# Fitting a minibinder to a bacterial nucleotidyltransferase domain

The target, a bacterial nucleotidyltransferase domain-containing protein: MTFQEIKELSVKIIHEEFAAAGISIKQIILFGSQSRGDAGPDSDWDFLVCVKDELSFPDKAIISAKIQTLLAEKLISADVIIKSEAKLNEERDNVGFITYYALKDGIAV

The starting binder, 86 residues long: QDYPFEFTDPKGNKVVVTLRPDPKTNTVIATVEVYRKGRLILELTAIFRLDGDGEPIRVEYDRRFKSKEELNRYLRMLKSPVRQLQ

The two are predicted to dock like this:
């Protein structure tokens, strides 16, 4: 599969699983080596999914694990990090958080 | 504090996970139990660094795992949940 095909399939599965869980997505950001263009053949796909309201840990864990499992069946190694709008705003200027790098180098998808 | 969750994988198995972080060592212990039709068919324990890239630093698994590919499938699904603890 091409870069564009993997990205589109991953985004589709993310939307489908969030919709099945009844959770609205505000934005999906592709970040990390795939967004910077320095990915190797074994590099992961890093997605940050912005949601309106903070989810409980179990809800975040369940949906992210399920998406990873579905993508792994397609031979796509992906990581899905979920942040509320409030967490994104709180973290966006702090280099200690994934949010900083996702907003700096990421691509809205 | 323990962070339990469970879900049904695409093959219809029930996957039961508990994450137990240890801030003093900056690690998390993940236990995974896989059930099919109520019967425990697979079990593993993995340790991750909280500040790591989602790769386990230690894995203990039982003999019911048939291949490293099967083991890696369950380990991979833990990556995002572990990173949610950060």
């Amino acid at each position: 599969m091409t870069f564009q095909e993997i990205k589109e399939l991953s985004v589709k599965i993310i939307h489908e699983e969030f919709a099945a869980a009844g959770i609205s997505i505000k934005q999906i950001i592709l970040f990390g080596s795939q967004s910077r263009g320095d990915a190797g053949p074994d590099s992961d796909w890093d997605f940050l999914v912005c949601v309106k309201d903070e989810l409980s840990f179990p809800d975040k864990a369940i949906i992210s694990a399920k998406i990873q499992t579905l993508l792994a069946e397609k031979l796509i190694s992906a990581d899905v990090i979920i942040k509320s709008e409030a967490k994104l705003n709180e973290e966006r200027d702090n280099v200690g958080f994934i949010t900083y790098y996702a907003l700096k180098d990421g691509i809205a998808v | 504090q323990d962070y339990p969750f469970e879900f049904t994988d695409p093959k219809g198995n029930k996957v039961v996970v508990t994450l137990r972080p240890d801030p003093k060592t900056n690690t998390v212990i993940a236990t995974v139990e896989v059930y099919r039709k109520g019967r425990l068919i697979l079990e593993l324990t993995a340790i991750f660094r909280l500040d790591g890239d989602g790769e386990p630093i230690r894995v203990e698994y039982d003999r019911r795992f048939k291949s490293k590919e099967e083991l890696n499938r369950y380990l991979r699904m833990l990556k995002s949940p572990v990173r949610q603890l950060q």

The site has two parts. A target helix, running from Phe57 to Glu73, offers largely nonpolar surface to the binder's first strand and the loop after it. Beside that helix, the binder's own helix meets a target strand carrying Asp79, Val80, Ile81 and Ile82, with the acidic Asp44 and Asp46 nearby.

All structures and outcomes here are computed, and none has been measured. Each step makes swaps in the binder and is compared with the parent sequence, the best design up to that point.

## 1. p.Phe5Ile and p.Leu85Tyr

Binder Phe5 rests against target Phe57, Ala61 and Ile62, and binder Leu85 also leans on Phe57. Predicted binding is much weaker, and the variant has no reliable placement. Isoleucine may cover the patch less well than a flat ring, or tyrosine may crowd it.

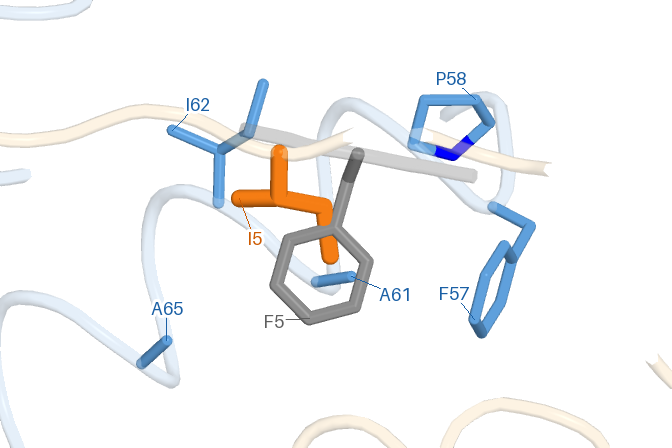
The p.Phe5Ile swap near target Phe57, Ala61 and Ile62, with the old side chain gray, the new one orange and target residues blue. The close-ups each come from a single predicted structure, whose polar contacts are dashed; only those that persist from model to model count as bonds in the text.

## 2. p.Phe7Met and p.Ser80Asp

Binder Phe7 covers target Ala65, while Ser80 hydrogen-bonds to target Gln68, Asp79 and the Val80 backbone. Predicted affinity decreases sharply. There is no trustworthy complex to inspect, but a carboxylate beside target Asp79 would plausibly be repelled, and losing the ring may cost something too.

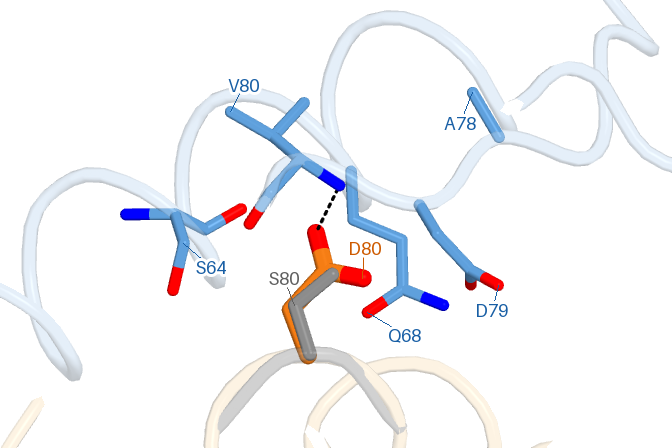
Binder p.Ser80Asp beside target Gln68, Asp79 and Val80.

## 3. p.Leu19Pro, p.Ser80Ala and p.Pro81Lys

Leu19, on the binder's second strand, touches target Phe57. Ser80 makes the hydrogen bonds just described, and Pro81 sits against target Ala61 and Ala65. The trio is predicted to diminish binding greatly, leaving the docking uncertain. Proline could disrupt the strand, and lysine brings charge to a nonpolar spot, though neither is tested alone.

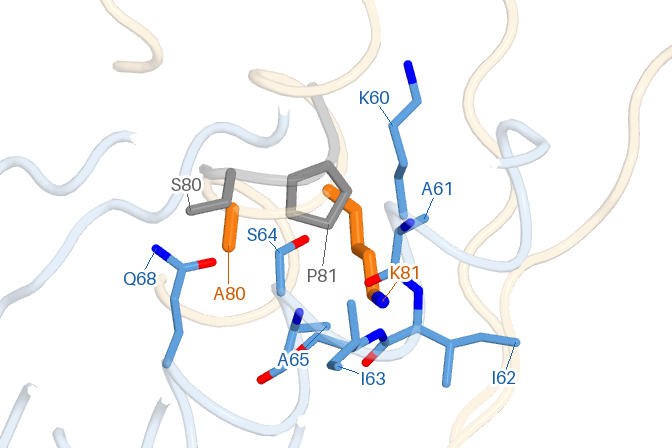
Binder p.Ser80Ala and p.Pro81Lys, overlaid on the parent's pose, near target Ala61, Ser64, Ala65 and Gln68.

## 4. p.Pro4Leu, p.Arg76Tyr and p.Ser80Tyr

Binder Pro4 grazes target Pro58, Arg76 lies just within reach of target Gln68, Ala72 and Ser77, and Ser80 nestles against target Gln68 and Val80. Predicted binding is far weaker, with no dependable binding mode. My suspicion is that tyrosine is too large for the serine's space.

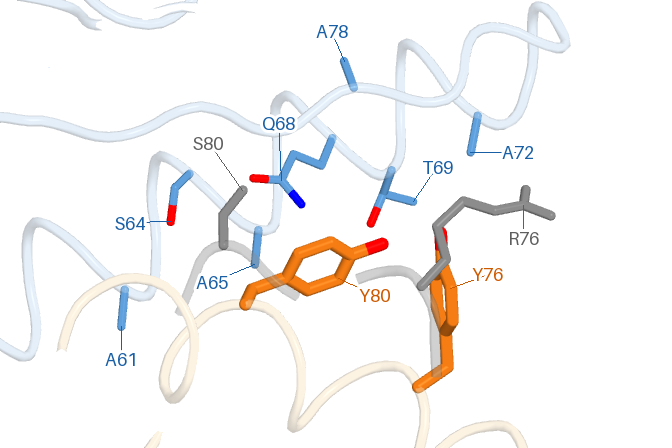
Binder p.Ser80Tyr and p.Arg76Tyr near target Ser64, Gln68 and Ala72.

## 5. p.Lys79Arg and p.Gln84Met

Binder Lys79 forms a salt bridge with target Asp44 and lies against Asp79. Binder Gln84 contacts target Phe57 and Lys60 and hydrogen-bonds to the backbone of Val80 and Ile82. Predicted affinity increases greatly, and this variant becomes the parent sequence.

Arg79 now bridges both target Asp44 and Asp79, while Met84 lies among target Lys60, Ile81 and Ile82. Binder Lys11 and Arg76 gain salt bridges to target Glu73 and Asp79, respectively, although Pro81 leaves target Ala65. Arginine's broad charged head seems suited to neighboring carboxylates, and flexible methionine to the greasy isoleucines. The credit cannot be divided from this step.

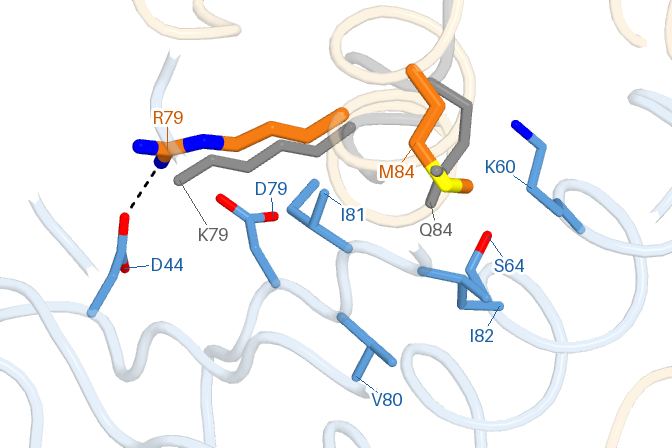
Binder p.Gln84Met and p.Lys79Arg with target Asp44, Lys60, Asp79, Ile81 and Ile82.

## 6. p.Pro10Asn, p.Met77Gln and p.Met84Ile

Binder Pro10 lies across target Thr69, Leu70 and Glu73, Met77 touches Thr69, and Met84 reaches the target isoleucines. These swaps are predicted to diminish binding severely.

Asn10 keeps only target Glu73, Gln77 hydrogen-bonds to Thr69, and Ile84 meets Phe57 and Lys60 rather than the isoleucines. The new salt bridges from binder Lys11 and Arg76 also go. One added hydrogen bond apparently cannot offset these losses.

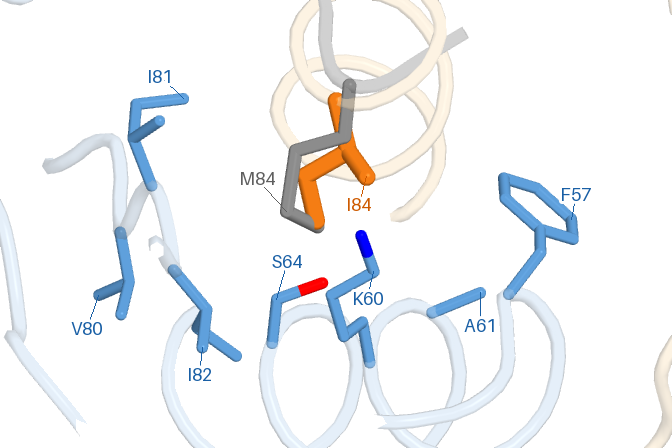
Binder p.Met84Ile among target Phe57, Lys60, Ile81 and Ile82.

## 7. p.Asp53Gly and p.Met77Ile

Binder Asp53 is in a loop with no persistent target contact, and Met77 rests on target Thr69. Predicted binding is essentially unchanged, so the parent stays.

Gly53 likewise stays clear of the target, Ile77 only brushes target Ala65, Gln68 and Thr69, and binder Ser80 loses its bond to Gln68. The lost contacts appear to matter little.

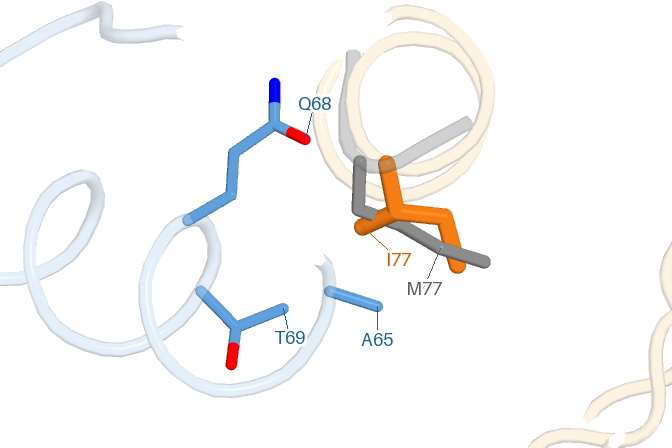
Binder p.Met77Ile facing target Ala65, Gln68 and Thr69.

## 8. p.Arg76His, p.Arg79His and p.Met84Trp

Both binder arginines pair with target Asp44 and Asp79, and Met84 lies against target Lys60, Ile81 and Ile82. Predicted affinity decreases.

His76 contacts target Ala78 and His79 hydrogen-bonds to Asp79, but neither forms a salt bridge, and binder Arg83 loses target Asp46. Trp84 keeps methionine's partners and adds target Phe57 and Ser64. Short, mostly neutral histidines probably serve the acidic patch poorly, whatever the larger ring contributes.

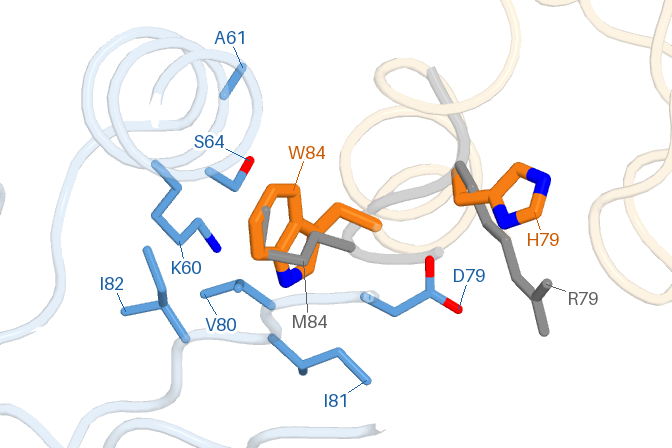
Binder p.Met84Trp and p.Arg79His near target Lys60, Asp79, Ile81 and Ile82.

## 9. p.Phe5Leu and p.Arg79Gln

In this parent, binder Phe5 covers target Ala61 and Ile62, and Arg79 spans target Asp44 and Asp79. Predicted binding is much weaker.

Leu5 touches target Pro58 and Ala61 but misses Ile62, and Gln79 only skims the aspartates. Binder Phe7 and Lys11 also lose contacts along the target helix. Removing both a ring and a charge likely loosens both halves of the interface.

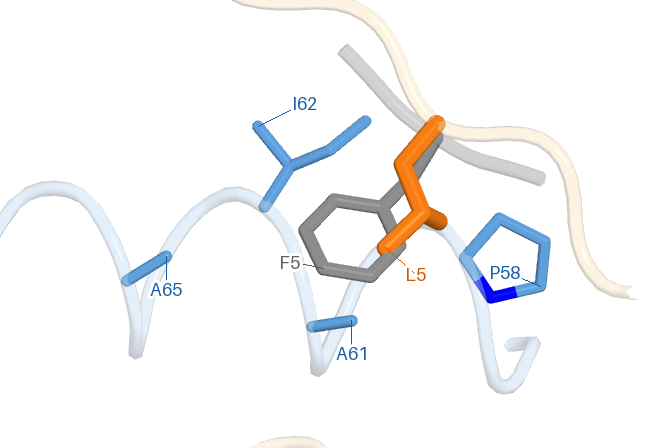
Binder p.Phe5Leu against target Pro58, Ala61 and Ile62.

## 10. p.Pro4Asn, p.Pro10Asp and p.Arg76Leu

Binder Pro4 is only just in contact with target Pro58, Pro10 lies on target Thr69, Leu70 and Glu73, and Arg76 engages target Asp44, Gln68, Ser77 and Asp79. The combination is predicted to diminish binding.

Asn4 remains peripheral. Asp10 keeps target Leu70 but puts negative charge beside Glu73, and Leu76 rests on target Ala72 and Ser77 without salt bridges. Both changes in charge plausibly work against this acidic surface.

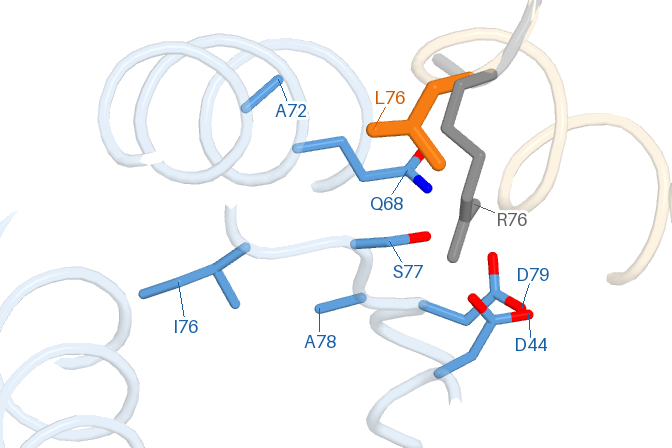
Binder p.Arg76Leu near target Asp44, Ala72, Ser77 and Asp79.

## 11. p.Tyr3Phe and p.Met84Gln

Binder Tyr3 sits against target Phe57, and Met84 against target Lys60, Ile81 and Ile82. Predicted binding is weaker.

Phe3 keeps the tyrosine's contact. Gln84 hydrogen-bonds to target Ser64 and the Ile82 backbone and still touches Ile81, but gives up the packing against Lys60 and Ile82. Since the first swap is so conservative, I infer that position 84 gains more from nonpolar packing than from hydrogen bonds.

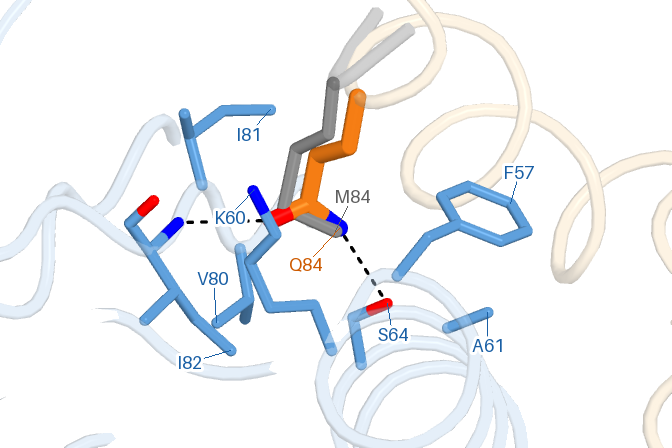
Binder p.Met84Gln with target Lys60, Ser64, Ile81 and Ile82.

## 12. p.Phe5Asn, p.Asp9His and p.Met84Gln

Binder Phe5 covers target Ala61 and Ile62, Asp9 grazes target Thr69, and Met84 occupies its niche by the target isoleucines. Predicted affinity decreases steeply, and no convincing complex emerges. The drop exceeds that of step 11, which shares Gln84, so placing polar asparagine on the nonpolar helix face is a likely extra cost.

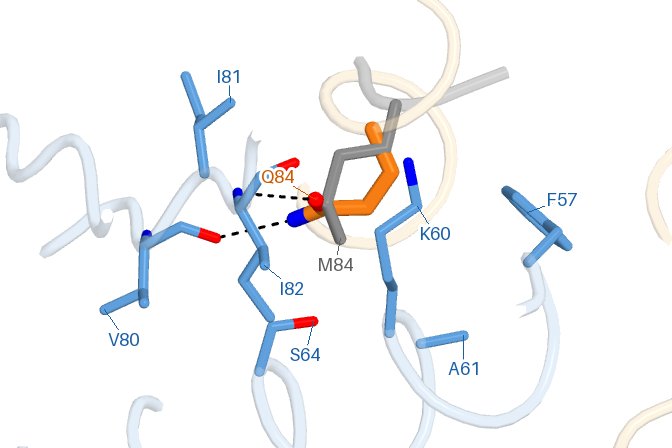
Binder p.Met84Gln near target Phe57, Lys60, Ile81 and Ile82.

## 13. p.Asp9Ser, p.Met77Ile and p.Ser80Ala

Binder Asp9 lightly touches target Thr69, Met77 rests on it, and Ser80 hydrogen-bonds to target Gln68, Asp79 and Val80. Predicted affinity holds about level, and the parent is kept.

All the new side chains make only glancing contacts. Binder Lys11 and Arg76 each lose a salt bridge, while Arg73, Arg76 and Pro81 gain packing against target Ala72, Ser77 and Phe57, respectively. Smallness at position 80 may therefore matter more than the hydroxyl, which points to the other swaps in step 3.

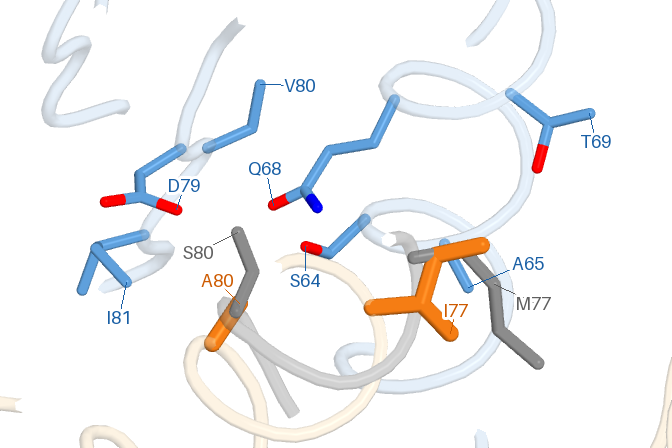
Binder p.Ser80Ala and p.Met77Ile near target Gln68, Thr69, Asp79 and Val80.

## 14. p.Phe7Ile, p.Lys11Val and p.Arg83Gln

Binder Phe7 spans target Ala65, Lys66 and Thr69. Lys11 pairs with target Glu73, and Arg83 pairs with target Asp46 and Asp79 while lying on Ile81. Predicted binding comes out weaker.

Ile7 reaches only target Ile62 and Ala65, and Val11 has no lasting contact. Gln83 keeps target Ile81 and hydrogen-bonds to Asp79, but its salt bridges are gone. Lost charge and lost aromatic surface could both contribute.

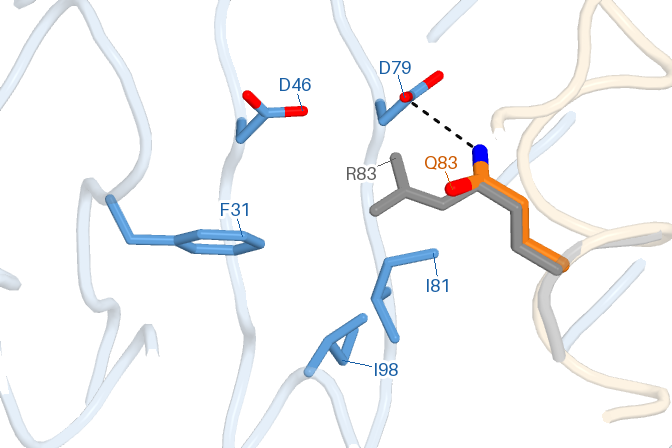
Binder p.Arg83Gln beside target Asp46, Asp79 and Ile81.

## 15. p.Phe7Tyr, p.Asp53Gly and p.Pro81Met

Binder Phe7 lies along target Ala65, Lys66 and Thr69, Asp53 makes no stable contact, and Pro81 touches target Ala61. The set is predicted to boost binding, and it becomes the new parent sequence.

Tyr7 covers target Ile62, Ala65 and Lys66, Met81 keeps Ala61, and Gly53 remains uninvolved. Binder Phe5 adds target Phe57 and Pro58, while Pro10 trades Glu73 for Lys66 and the Lys11 salt bridge goes. The binder's strand seems to seat better on the target helix. Gly53 was part of a neutral pair in step 7, which suggests the other swaps are responsible without separating them.

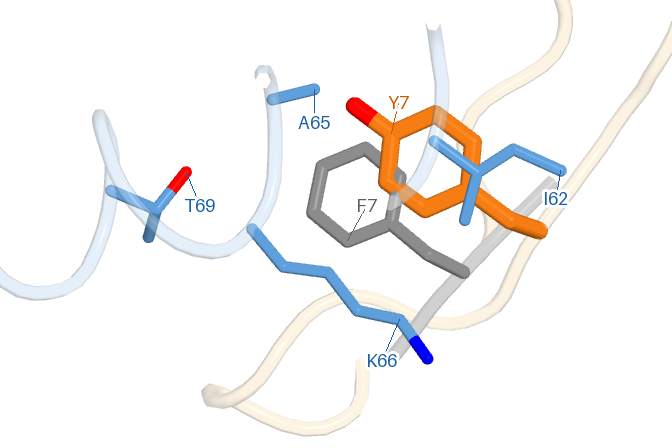
Binder p.Phe7Tyr along target Ile62, Ala65, Lys66 and Thr69.

## 16. p.Met81Gln and p.Leu85Val

Binder Met81 rests on target Ala61, and Leu85 on target Phe57. Predicted affinity decreases, so neither swap is carried forward.

Both contacts survive, and Gln81 adds a hydrogen bond to the Ala61 backbone. However, binder Tyr7 and Pro10 slip off target Lys66, and Pro10 also leaves Leu70. Polar gains elsewhere evidently do not compensate, though the local contacts alone do not explain the decline.

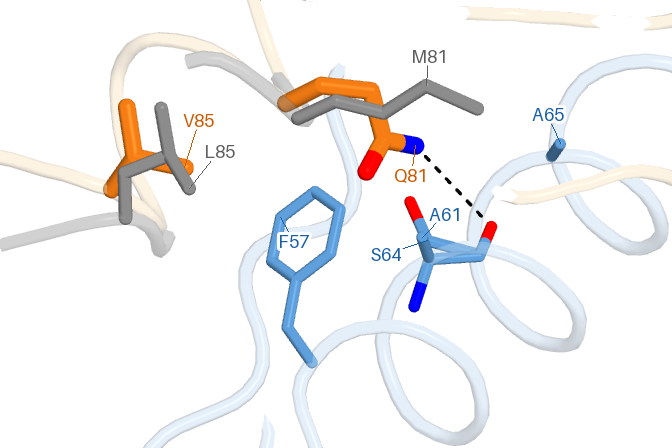
Binder p.Met81Gln and p.Leu85Val near target Phe57, Ala61 and Ala65.

## What this target wants

The best design overall comes from step 15: QDYPFEYTDPKGNKVVVTLRPDPKTNTVIATVEVYRKGRLILELTAIFRLDGGGEPIRVEYDRRFKSKEELNRYLRMLRSMVRMLQ

It carries p.Phe7Tyr, p.Asp53Gly, p.Lys79Arg, p.Pro81Met and p.Gln84Met. Its predicted binding is much stronger than the starting binder's, and its interface is modelled with confidence.

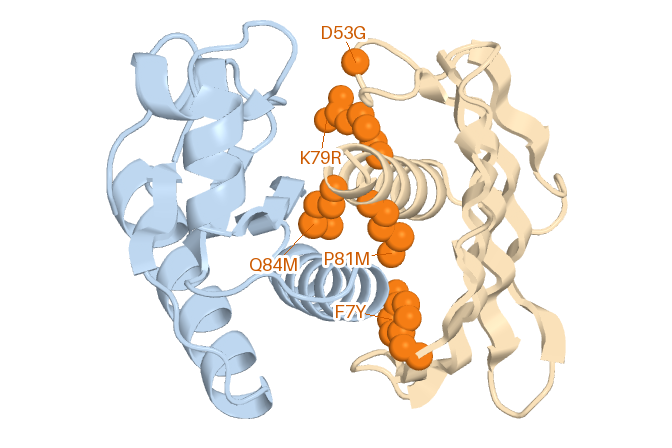
The final complex, with the target pale blue, the binder pale orange and side chains that differ from the start as orange spheres.

Along the target helix, the predictions favor aromatic rings at binder positions 5 and 7, with Pro10 against target Lys66, Thr69 and Leu70. Binder Tyr3, Phe5, Leu19 and Leu85 surround target Phe57, and Met81 covers Ala61.

At the acidic patch around target Asp44 and Asp79, they favor arginines at binder positions 76, 79 and 83. Position 80 seems to need a small residue, serine or alanine, and position 84 does best with methionine reaching target Lys60, Ile81 and Ile82. Positions 9, 53 and 77 look more tolerant.

Because the swaps come in groups, each preference is an inference. Taken together, the predictions argue against negative charge near target Asp79 or Glu73, bulk at binder position 80, proline in the second strand, and giving up nonpolar packing or arginine salt bridges for extra hydrogen bonds.